Antibody substitutions against a NIPSNAP family protein from Labrys

The target was a NIPSNAP family containing protein from Labrys: MIYQLRIYEIFEHNKAAFHARFRDHAVRIMKTYGFDFVSLWETATPERTEFVYLLRWPDAETMKAAWDRFMADEEWQRIKNETVARDGKMVGAIEDRTMQAVDYAPVI

The starting antibody Fv, with each chain numbered sequentially, was: VH: QVQLVESGGNVVQPGRSLRLSCTASGFTFSDYSMHWVRQAPDKGLEWVAIIWYDSSVKFYADSVKGRFTISRDNSKDTLYLQMNSLRAEDTAVYYCAKDETEKPPGFGMDVWGQGTTVTVSS VL: DIQMTQSPSTLSASVGDRVTITCRASQSVKKFLAWYQQKPGKAPKLLIYKASTLQSGVPSRFSGSGSGTEFTLTISGLQPDDFATYYCQQSLLIFTFGQGTKVEIK

In silico complex, binder last:
């Protein structure tokens, strides 16, 4: 079991559009490829607003296959193109960390 | 002409090992993921394993996981299946098959070999 | 695991008949569904991929439809060459074949 932490820079001027795209389209499409969402959050620092989500995977091969197939998904490609054209760039920097639970961690 | 040719099928005793090969021609082998599919006598098709075009991802059916290893050599246009700890229930015709989708795989197996027969009996 | 269930297991039909084979997935496979034809002693042949896209060289009397959990293969105007076993296969989460449908001459 491995975990994947995703941290997106998002922008105050269009974050409503970002959340609409993620809530209404990305989550659904990602789940069809086996993405298992542990939780999703928004947070802010003085420098930027962040969208954070935690995924759970049985192994690295499953994670890679799911990401490759999601990123090639024709519906997702169309939605990304349409929403960028309409609402502008919605995601800035992305941080990605693959993690293993330590043996004293609570089960999640 | 796109073609897949399997070899290496044999009669072996339980617990032994066998290596199957599949030689590809007529397409750019390194662009396509490859499968092994088997069919026991008078039974349906059972998917066995896939390897991504670049070997970065391998998946196995639960029935063979830990005993079989899929691999490929893109410089020789050849797919392999290493079968260890063979059991009677592994007796089947083994087909290699090409995924129809260029990177990543996803929609079906458009080219199949004619199969190679593996018989595991005491 | 995604289970694929075909019905009927066997059907008897005459040349010229319209036949329909169904395939049901235990959970949505979107359009990641293929149909294969297999004759005794031969390798399977891809007929349909993406649920409804006809493979090159396959006669137009074959058609596929459906998405999600319910799919059909239809043969309009059955020919002598069409007596075979048909398999569906999902490819969304690993790969799973249905148990097959044998189409026999009446």
């Amino acid at each position: 079991m491995i975990y994947q932490l995703r941290i997106y820079e998002i922008f105050e001027h269009n974050k409503a559009a970002f959340h609409a795209r993620f809530r209404d389209h990305a989550v659904r499409i990602m789940k069809t490829y086996g993405f298992d969402f542990v939780s999703l959050w928004e947070t802010a620092t003085p420098e930027r607003t962040e969208f954070v989500y935690l995924l759970r995977w049985p192994d690295a091969e499953t994670m890679k296959a799911a990401w490759d197939r999601f990123m090639a998904d024709e519906e997702w490609q169309r939605i990304k193109n349409e929403t960028v054209a309409r609402d502008g760039k919605m995601v800035g920097a992305i941080e990605d960390r693959t993690m293993q639970a330590v043996d004293y961690a609570p089960v999640i | 002409q796109v073609q897949l040719v399997e070899s290496g099928g044999n009669v072996v005793q339980p617990g032994r090992s066998l290596r199957l090969s599949c030689t590809a021609s007529g397409f750019t082998f390194s662009d396509y993921s490859m499968h092994w599919v088997r069919q026991a006598p008078d039974k349906g098709l059972e998917w066995v394993a896939i390897i991504w075009y670049d070997s970065s991802v391998k998946f196995y059916a639960d029935s063979v996981k830990g005993r079989f290893t899929i691999s490929r050599d893109n410089s020789k246009d050849t797919l392999y299946l290493q079968m260890n700890s063979l059991r009677a229930e592994d007796t089947a015709v083994y087909y290699c098959a090409k995924d129809e989708t260029e990177k990543p795989p996803g929609f079906g197996m458009d080219v199949w070999g004619q199969g190679t027969t593996v018989t595991v009996s005491s | 695991d995604i289970q694929m269930t075909q019905s009927p297991s066997t059907l008897s039909a005459s040349v010229g008949d319209r036949v329909t084979i169904t395939c049901r997935a235990s959970q949505s496979v979107k359009k990641f569904l293929a149909w294969y034809q297999q004759k005794p002693g031969k390798a399977p042949k891809l007929l349909i991929y993406k649920a409804s896209t006809l493979q090159s060289g396959v006669p137009s009397r074959f058609s596929g439809s459906g998405s999600g959990t319910e799919f059909t293969l239809t043969i309009s105007g059955l020919q002598p060459d069409d007596f075979a076993t048909y398999y569906c296969q999902q490819s969304l989460l690993i790969f799973t074949f249905g148990q097959g449908t044998k189409v026999e001459i009446k």

Nothing was measured here, and all structures and outcomes are computed predictions.

The first variant, heavy-chain Pro104Phe + light-chain Lys30Thr, had higher predicted affinity than the starting antibody. Phenylalanine lay against the target's Asp68, as proline had. Threonine kept the lysine's contact with target Thr32 but gave up its salt bridge to Asp73. These contacts did not explain the gain. The variant became the template, the best design so far and the basis for further substitutions.

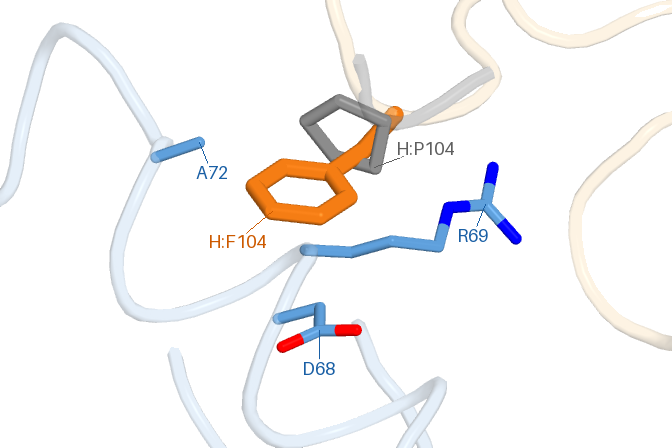
Heavy-chain Pro104Phe, with the old side chain in gray, the new one in orange and target Asp68, Arg69 and Ala72 in blue. These views use one predicted model apiece and draw its polar contacts as dashes; only those that persist from model to model count as bonds in the text.

With heavy-chain Phe104Arg + light-chain Thr30Lys, computed binding went up, and both were carried forward. Arginine stayed against the target's Asp68, while the restored lysine regained the Asp73 salt bridge, hydrogen bonded to Thr32 and touched Tyr33. Heavy-chain Ser56 also gained a hydrogen bond to target Lys64. The new template differed from the start only at heavy-chain 104, so arginine was favored over proline there, plausibly because a positive charge suited the neighboring aspartate.

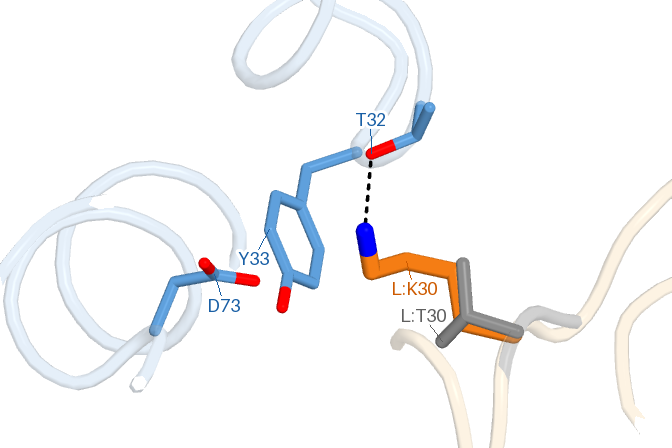
Light-chain Thr30Lys beside target Thr32, Tyr33 and Asp73, with the old binder laid onto the new pose.

Heavy-chain Pro105Leu + light-chain Leu92His made the modelled interaction much weaker. Leu105 kept a backbone hydrogen bond to the target's Arg69 and added packing there. His92 bonded to the backbone of target Thr32, but its position no longer bonded to Arg69. Heavy-chain Arg104 and light-chain Leu93 also lost packing, which suggested that the new contacts came at their neighbors' expense.

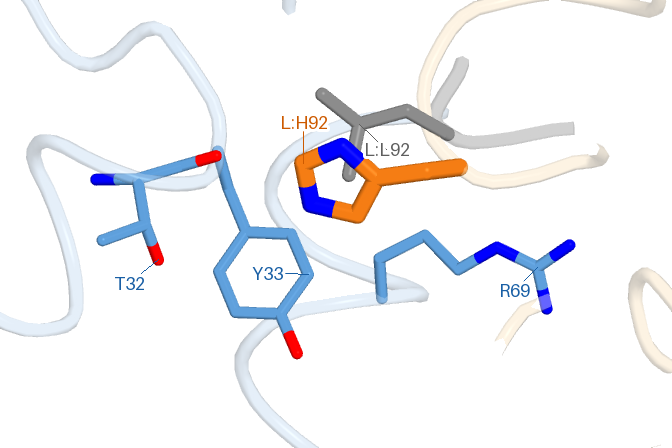
Light-chain Leu92His with target Thr32, Tyr33 and Arg69.

The variant with light-chain Phe32Tyr + Leu93Val was expected to be a much weaker binder than the template. Tyrosine met the target's Tyr33 and Arg69 just as phenylalanine had. Valine lost the leucine's contacts with target Ala65 and Ala66, and light-chain Leu92 lost its backbone bond to Arg69. Valine was probably too short, although the tyrosine's added hydroxyl could also have contributed.

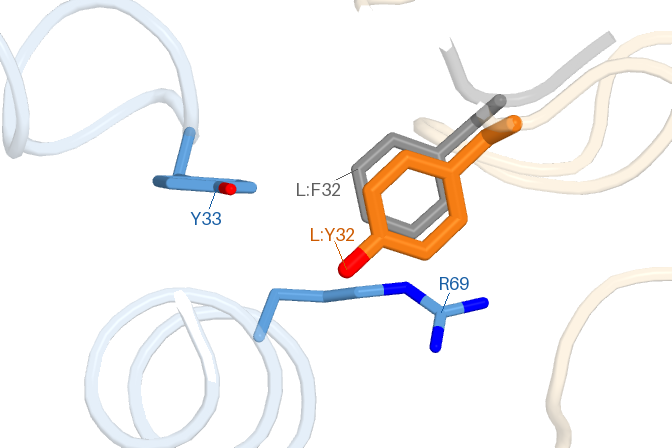
Light-chain Phe32Tyr next to target Tyr33 and Arg69.

For heavy-chain Lys58Ile + light-chain Leu93Ala, predicted affinity was far lower. Lys58 had only grazed the target's Glu61, whereas Leu93 had rested on Ala65 and Ala66. Neither replacement held a steady contact, and the antibody adopted a different pose. The leucine may have been a hydrophobic anchor that alanine was too small to replace.

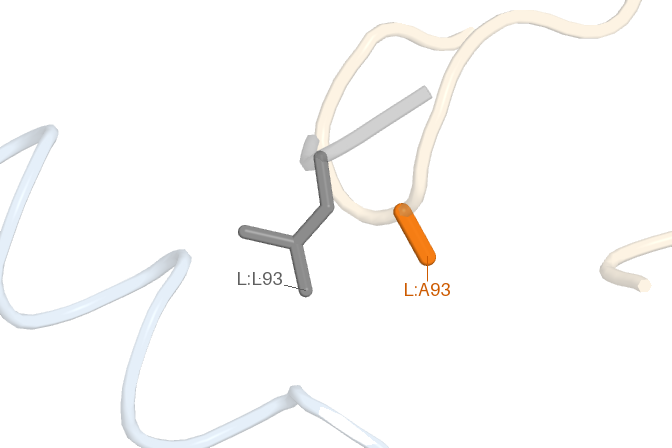
Light-chain Leu93Ala, with the old binder laid onto the new pose and no target residue near enough to draw.

Light-chain Ser91Gly + Leu92Ile strengthened the modelled interaction, and this variant became the template. Both positions kept their backbone hydrogen bonds to the target's Arg69, and isoleucine reached Thr32 as well as Tyr33. Nearby, light-chain Lys30 traded its hydrogen bond to target Thr32 for a salt bridge with Glu75. Glycine's flexibility and isoleucine's different branching may have let the loop settle more closely, but their effects could not be separated.

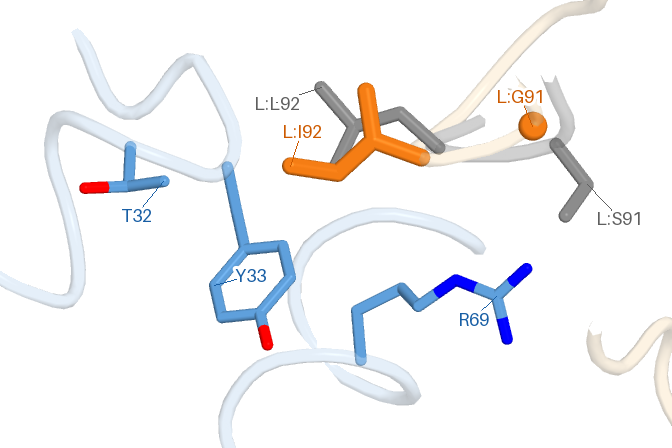
Light-chain Ser91Gly + Leu92Ile with target Thr32, Tyr33 and Arg69.

With light-chain Ser28Asn + Leu93Val, computed binding went down. Asparagine made fuller contact with the target's Thr32 than serine had. Leu93 in this template touched target Tyr33, Ala65 and Ala66, but valine retained only Tyr33. As before, a side chain one carbon shorter seemed unable to reach the alanines, whose small methyl groups leave room for a larger partner.

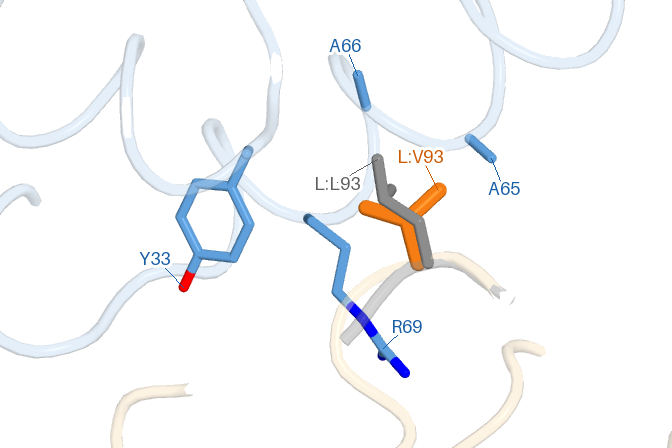
Light-chain Leu93Val with target Tyr33, Ala65, Ala66 and Arg69.

Heavy-chain Phe59Lys + light-chain Ser28Tyr lowered predicted affinity sharply. The phenylalanine had covered the target's Glu61, Thr62 and Ala65. Lysine instead formed a salt bridge with target Asp59 and a hydrogen bond to Thr62, while the new tyrosine leaned on Thr32. Elsewhere, heavy-chain Gly106 lost its backbone bond to target Arg69, and light-chain Lys50 its salt bridge to target Glu74. Polar contacts must compete with water, and here they may have been a poor exchange for aromatic packing.

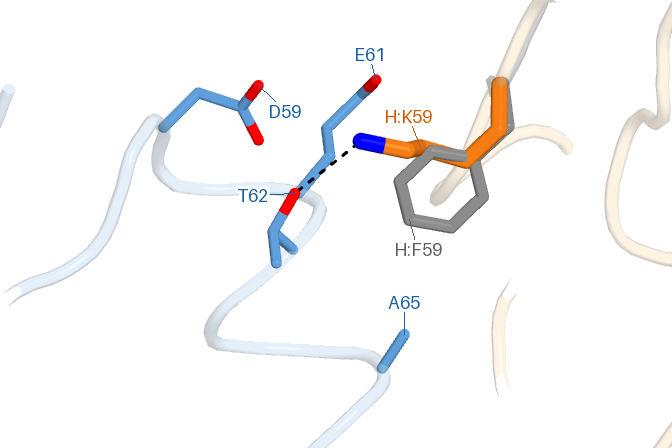
Heavy-chain Phe59Lys among target Asp59, Glu61, Thr62 and Ala65.

Next came heavy-chain Arg104Thr + light-chain Ile92Leu, expected to be a much weaker binder. In the template, Arg104 both lay against the target's Asp68 and formed a salt bridge with it. The short, neutral threonine did neither and only brushed Arg69. Returning to leucine at light-chain 92 removed its contact with target Thr32. The lost charge pair was a likely cause, though the reversion may have added to it.

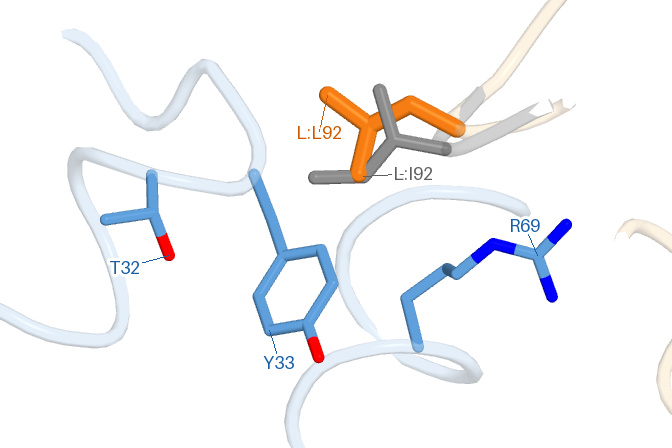
Light-chain Ile92Leu beside target Thr32, Tyr33 and Arg69.

With heavy-chain Arg104Pro + Gly106Tyr, the modelled interaction became far weaker. Proline scarcely reached the target's Asp68 and could not pair with its charge. Tyrosine preserved the glycine's backbone bond to target Arg69, but heavy-chain Pro105, between the two substitutions, lost its own. Consecutive prolines followed by a bulky residue may have restricted the shapes this loop could take.

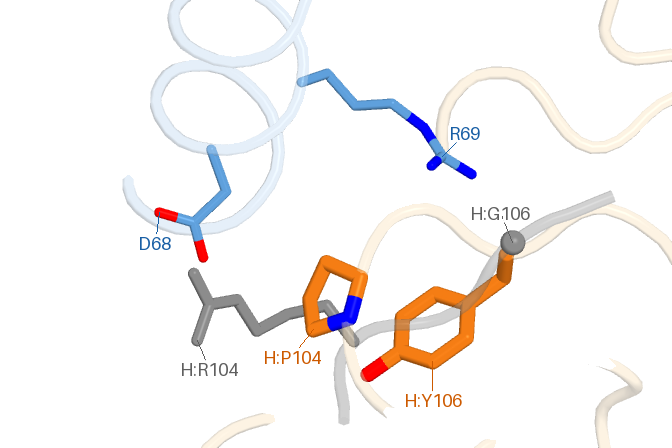
Heavy-chain Arg104Pro + Gly106Tyr with target Asp68 and Arg69.

Heavy-chain Arg104Asp + Gly106Glu sent computed binding steeply down. Aspartate placed a negative charge close to the target's Asp68, presumably turning attraction into repulsion. Glutamate could in principle have paired with target Arg69, but it made only a glancing contact, and the glycine's backbone bond was gone.

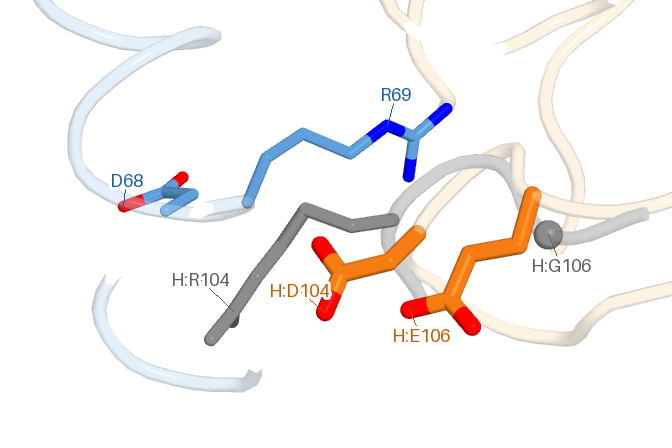
Heavy-chain Arg104Asp + Gly106Glu near target Asp68 and Arg69.

For heavy-chain Gly106Asp + light-chain Lys30Gln, predicted affinity was much lower. Aspartate kept the backbone bond to the target's Arg69 and added a salt bridge. Glutamine hydrogen bonded to target Thr32 and Tyr33, but could not replace the lysine's salt bridges to Asp73 and Glu75. Light-chain Lys50 also lost its bridge to target Glu74. Losing the charge pairing along this acidic stretch may have outweighed the new bonds.

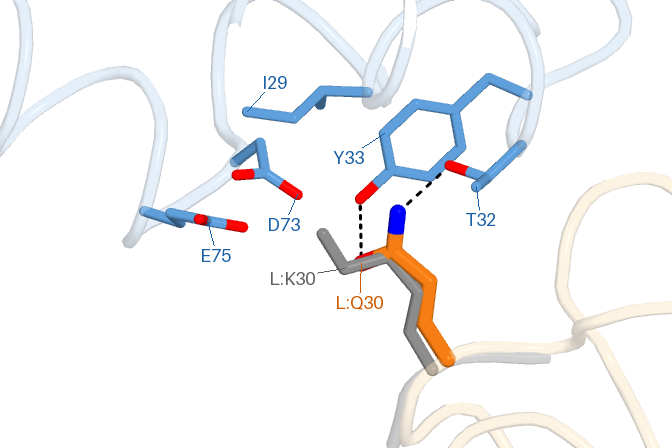
Light-chain Lys30Gln with target Ile29, Thr32, Tyr33, Asp73 and Glu75.

Light-chain Phe32Tyr + Leu93Asn gave a variant expected to bind more weakly. Tyrosine again preserved the ring's contacts with the target's Tyr33 and Arg69. Asparagine touched Tyr33 but left Ala65 and Ala66, consistent with a polar side chain fitting poorly on that nonpolar patch. Light-chain Lys30 also ended up near the like-charged target Arg28.

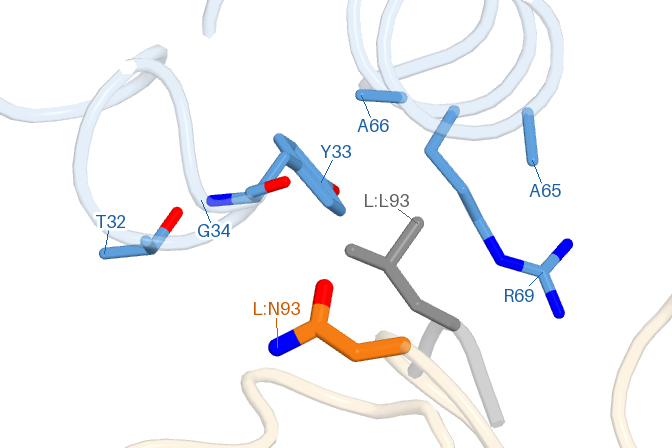
Light-chain Leu93Asn with target Thr32, Tyr33, Gly34, Ala65, Ala66 and Arg69.

After heavy-chain Arg104Phe + Gly106Thr, computed binding fell a long way. Phenylalanine still rested against the target's Asp68, but without the salt bridge, and threonine lost the glycine's backbone bond to Arg69. Phe104 had been part of an earlier gain, but there it replaced proline. Here the missing charge, a branched side chain in place of glycine, or both could have accounted for the drop.

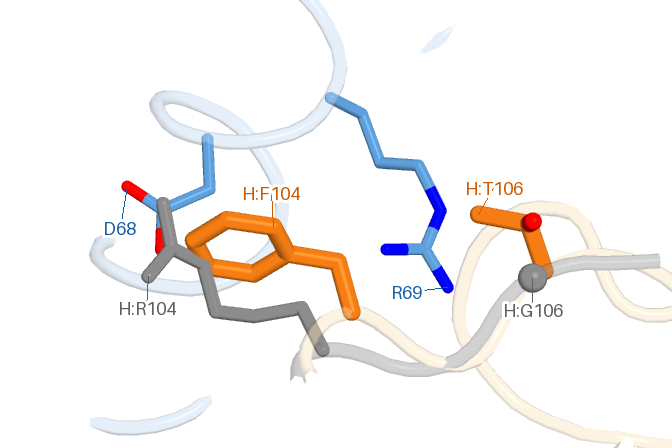
Heavy-chain Arg104Phe + Gly106Thr beside target Asp68 and Arg69.

Heavy-chain Pro105Leu + Gly106Arg weakened the modelled interaction. Both positions kept their backbone bonds to the target's Arg69. The new arginine formed a salt bridge with target Asp68, but also brought its positive charge close to Arg69. That repulsion may have offset the gain, along with the loss of salt bridges from light-chain Lys30 and Lys50 to target Glu75 and Glu74, respectively.

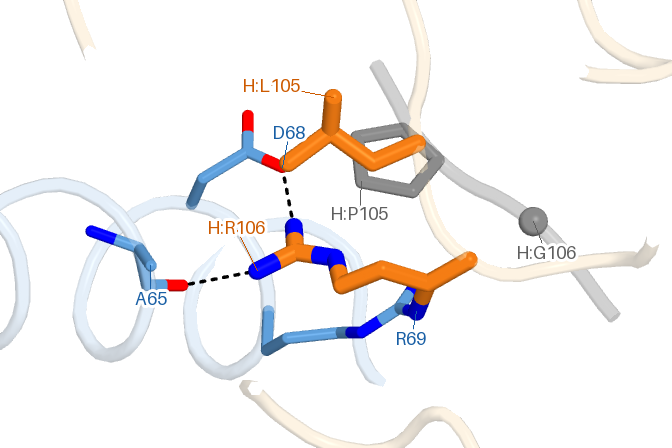
Heavy-chain Pro105Leu + Gly106Arg with target Ala65, Asp68 and Arg69.

With heavy-chain Lys58Ser + Pro105Asp, predicted affinity was lower. Serine gained a backbone hydrogen bond to the target's Glu61, which lysine had hardly touched. Aspartate lost the proline's backbone bond to target Arg69 and formed no salt bridge despite its opposite charge. Proline's rigid ring may have helped to orient the backbone toward that arginine.

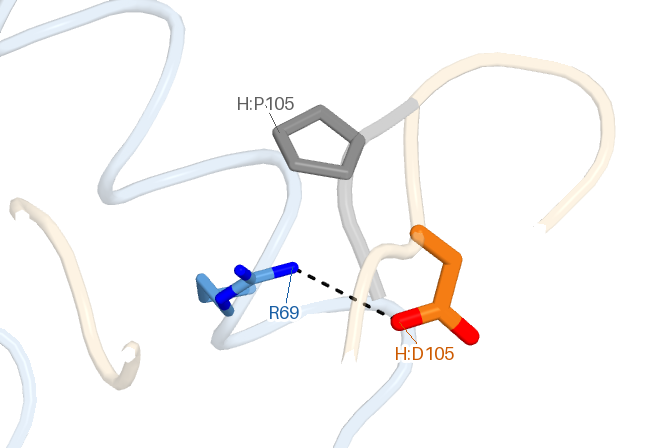
Heavy-chain Pro105Asp next to target Arg69.

The best design overall carried heavy-chain Pro104Arg + light-chain Ser91Gly + light-chain Leu92Ile. It was expected to be a much stronger binder than the starting antibody, and its interface was predicted with confidence.

Its sequence was: VH: QVQLVESGGNVVQPGRSLRLSCTASGFTFSDYSMHWVRQAPDKGLEWVAIIWYDSSVKFYADSVKGRFTISRDNSKDTLYLQMNSLRAEDTAVYYCAKDETEKRPGFGMDVWGQGTTVTVSS VL: DIQMTQSPSTLSASVGDRVTITCRASQSVKKFLAWYQQKPGKAPKLLIYKASTLQSGVPSRFSGSGSGTEFTLTISGLQPDDFATYYCQQGILIFTFGQGTKVEIK

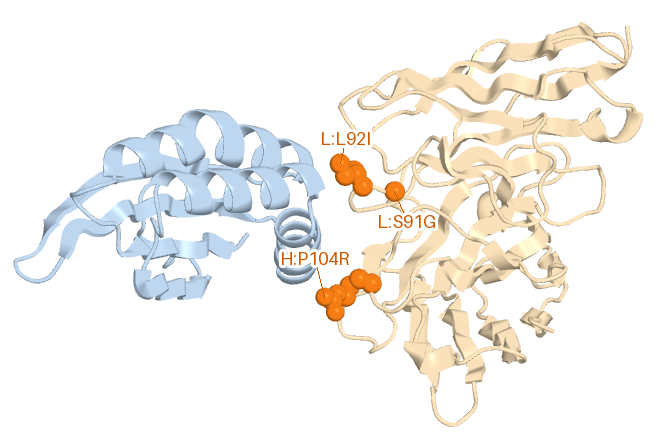
The whole final complex, with the target in pale blue, the binder in pale orange and the side chains that differ from the start as orange spheres.

Against this target, the predictions favored positive side chains facing its acidic residues: arginine at heavy-chain 104 for Asp68, lysine at light-chain 30 for Asp73 and Glu75, and lysine at light-chain 50 for Glu74. Only arginine's advantage over proline was isolated, so the other preferences were inferred from contacts and paired substitutions. The target's Arg69 was best met by backbone hydrogen bonds from heavy-chain Pro105 and Gly106 and light-chain Gly91 and Ile92.

The favored design also covered the target's helices with hydrophobic side chains. Light-chain Phe32, Ile92 and Leu93 gathered around target Tyr33, with the leucine extending to Ala65 and Ala66. Heavy-chain Trp52, Val57 and Phe59 lay along the target helix from Glu61 to Asp68, where heavy-chain Ser56 added a hydrogen bond to Lys64.

The predictions argued against shorter or polar residues at light-chain 93, lysine in place of the ring at heavy-chain 59, and any of the tested replacements for heavy-chain Arg104, Pro105 and Gly106. They did not reward new salt bridges that came at the cost of established contacts.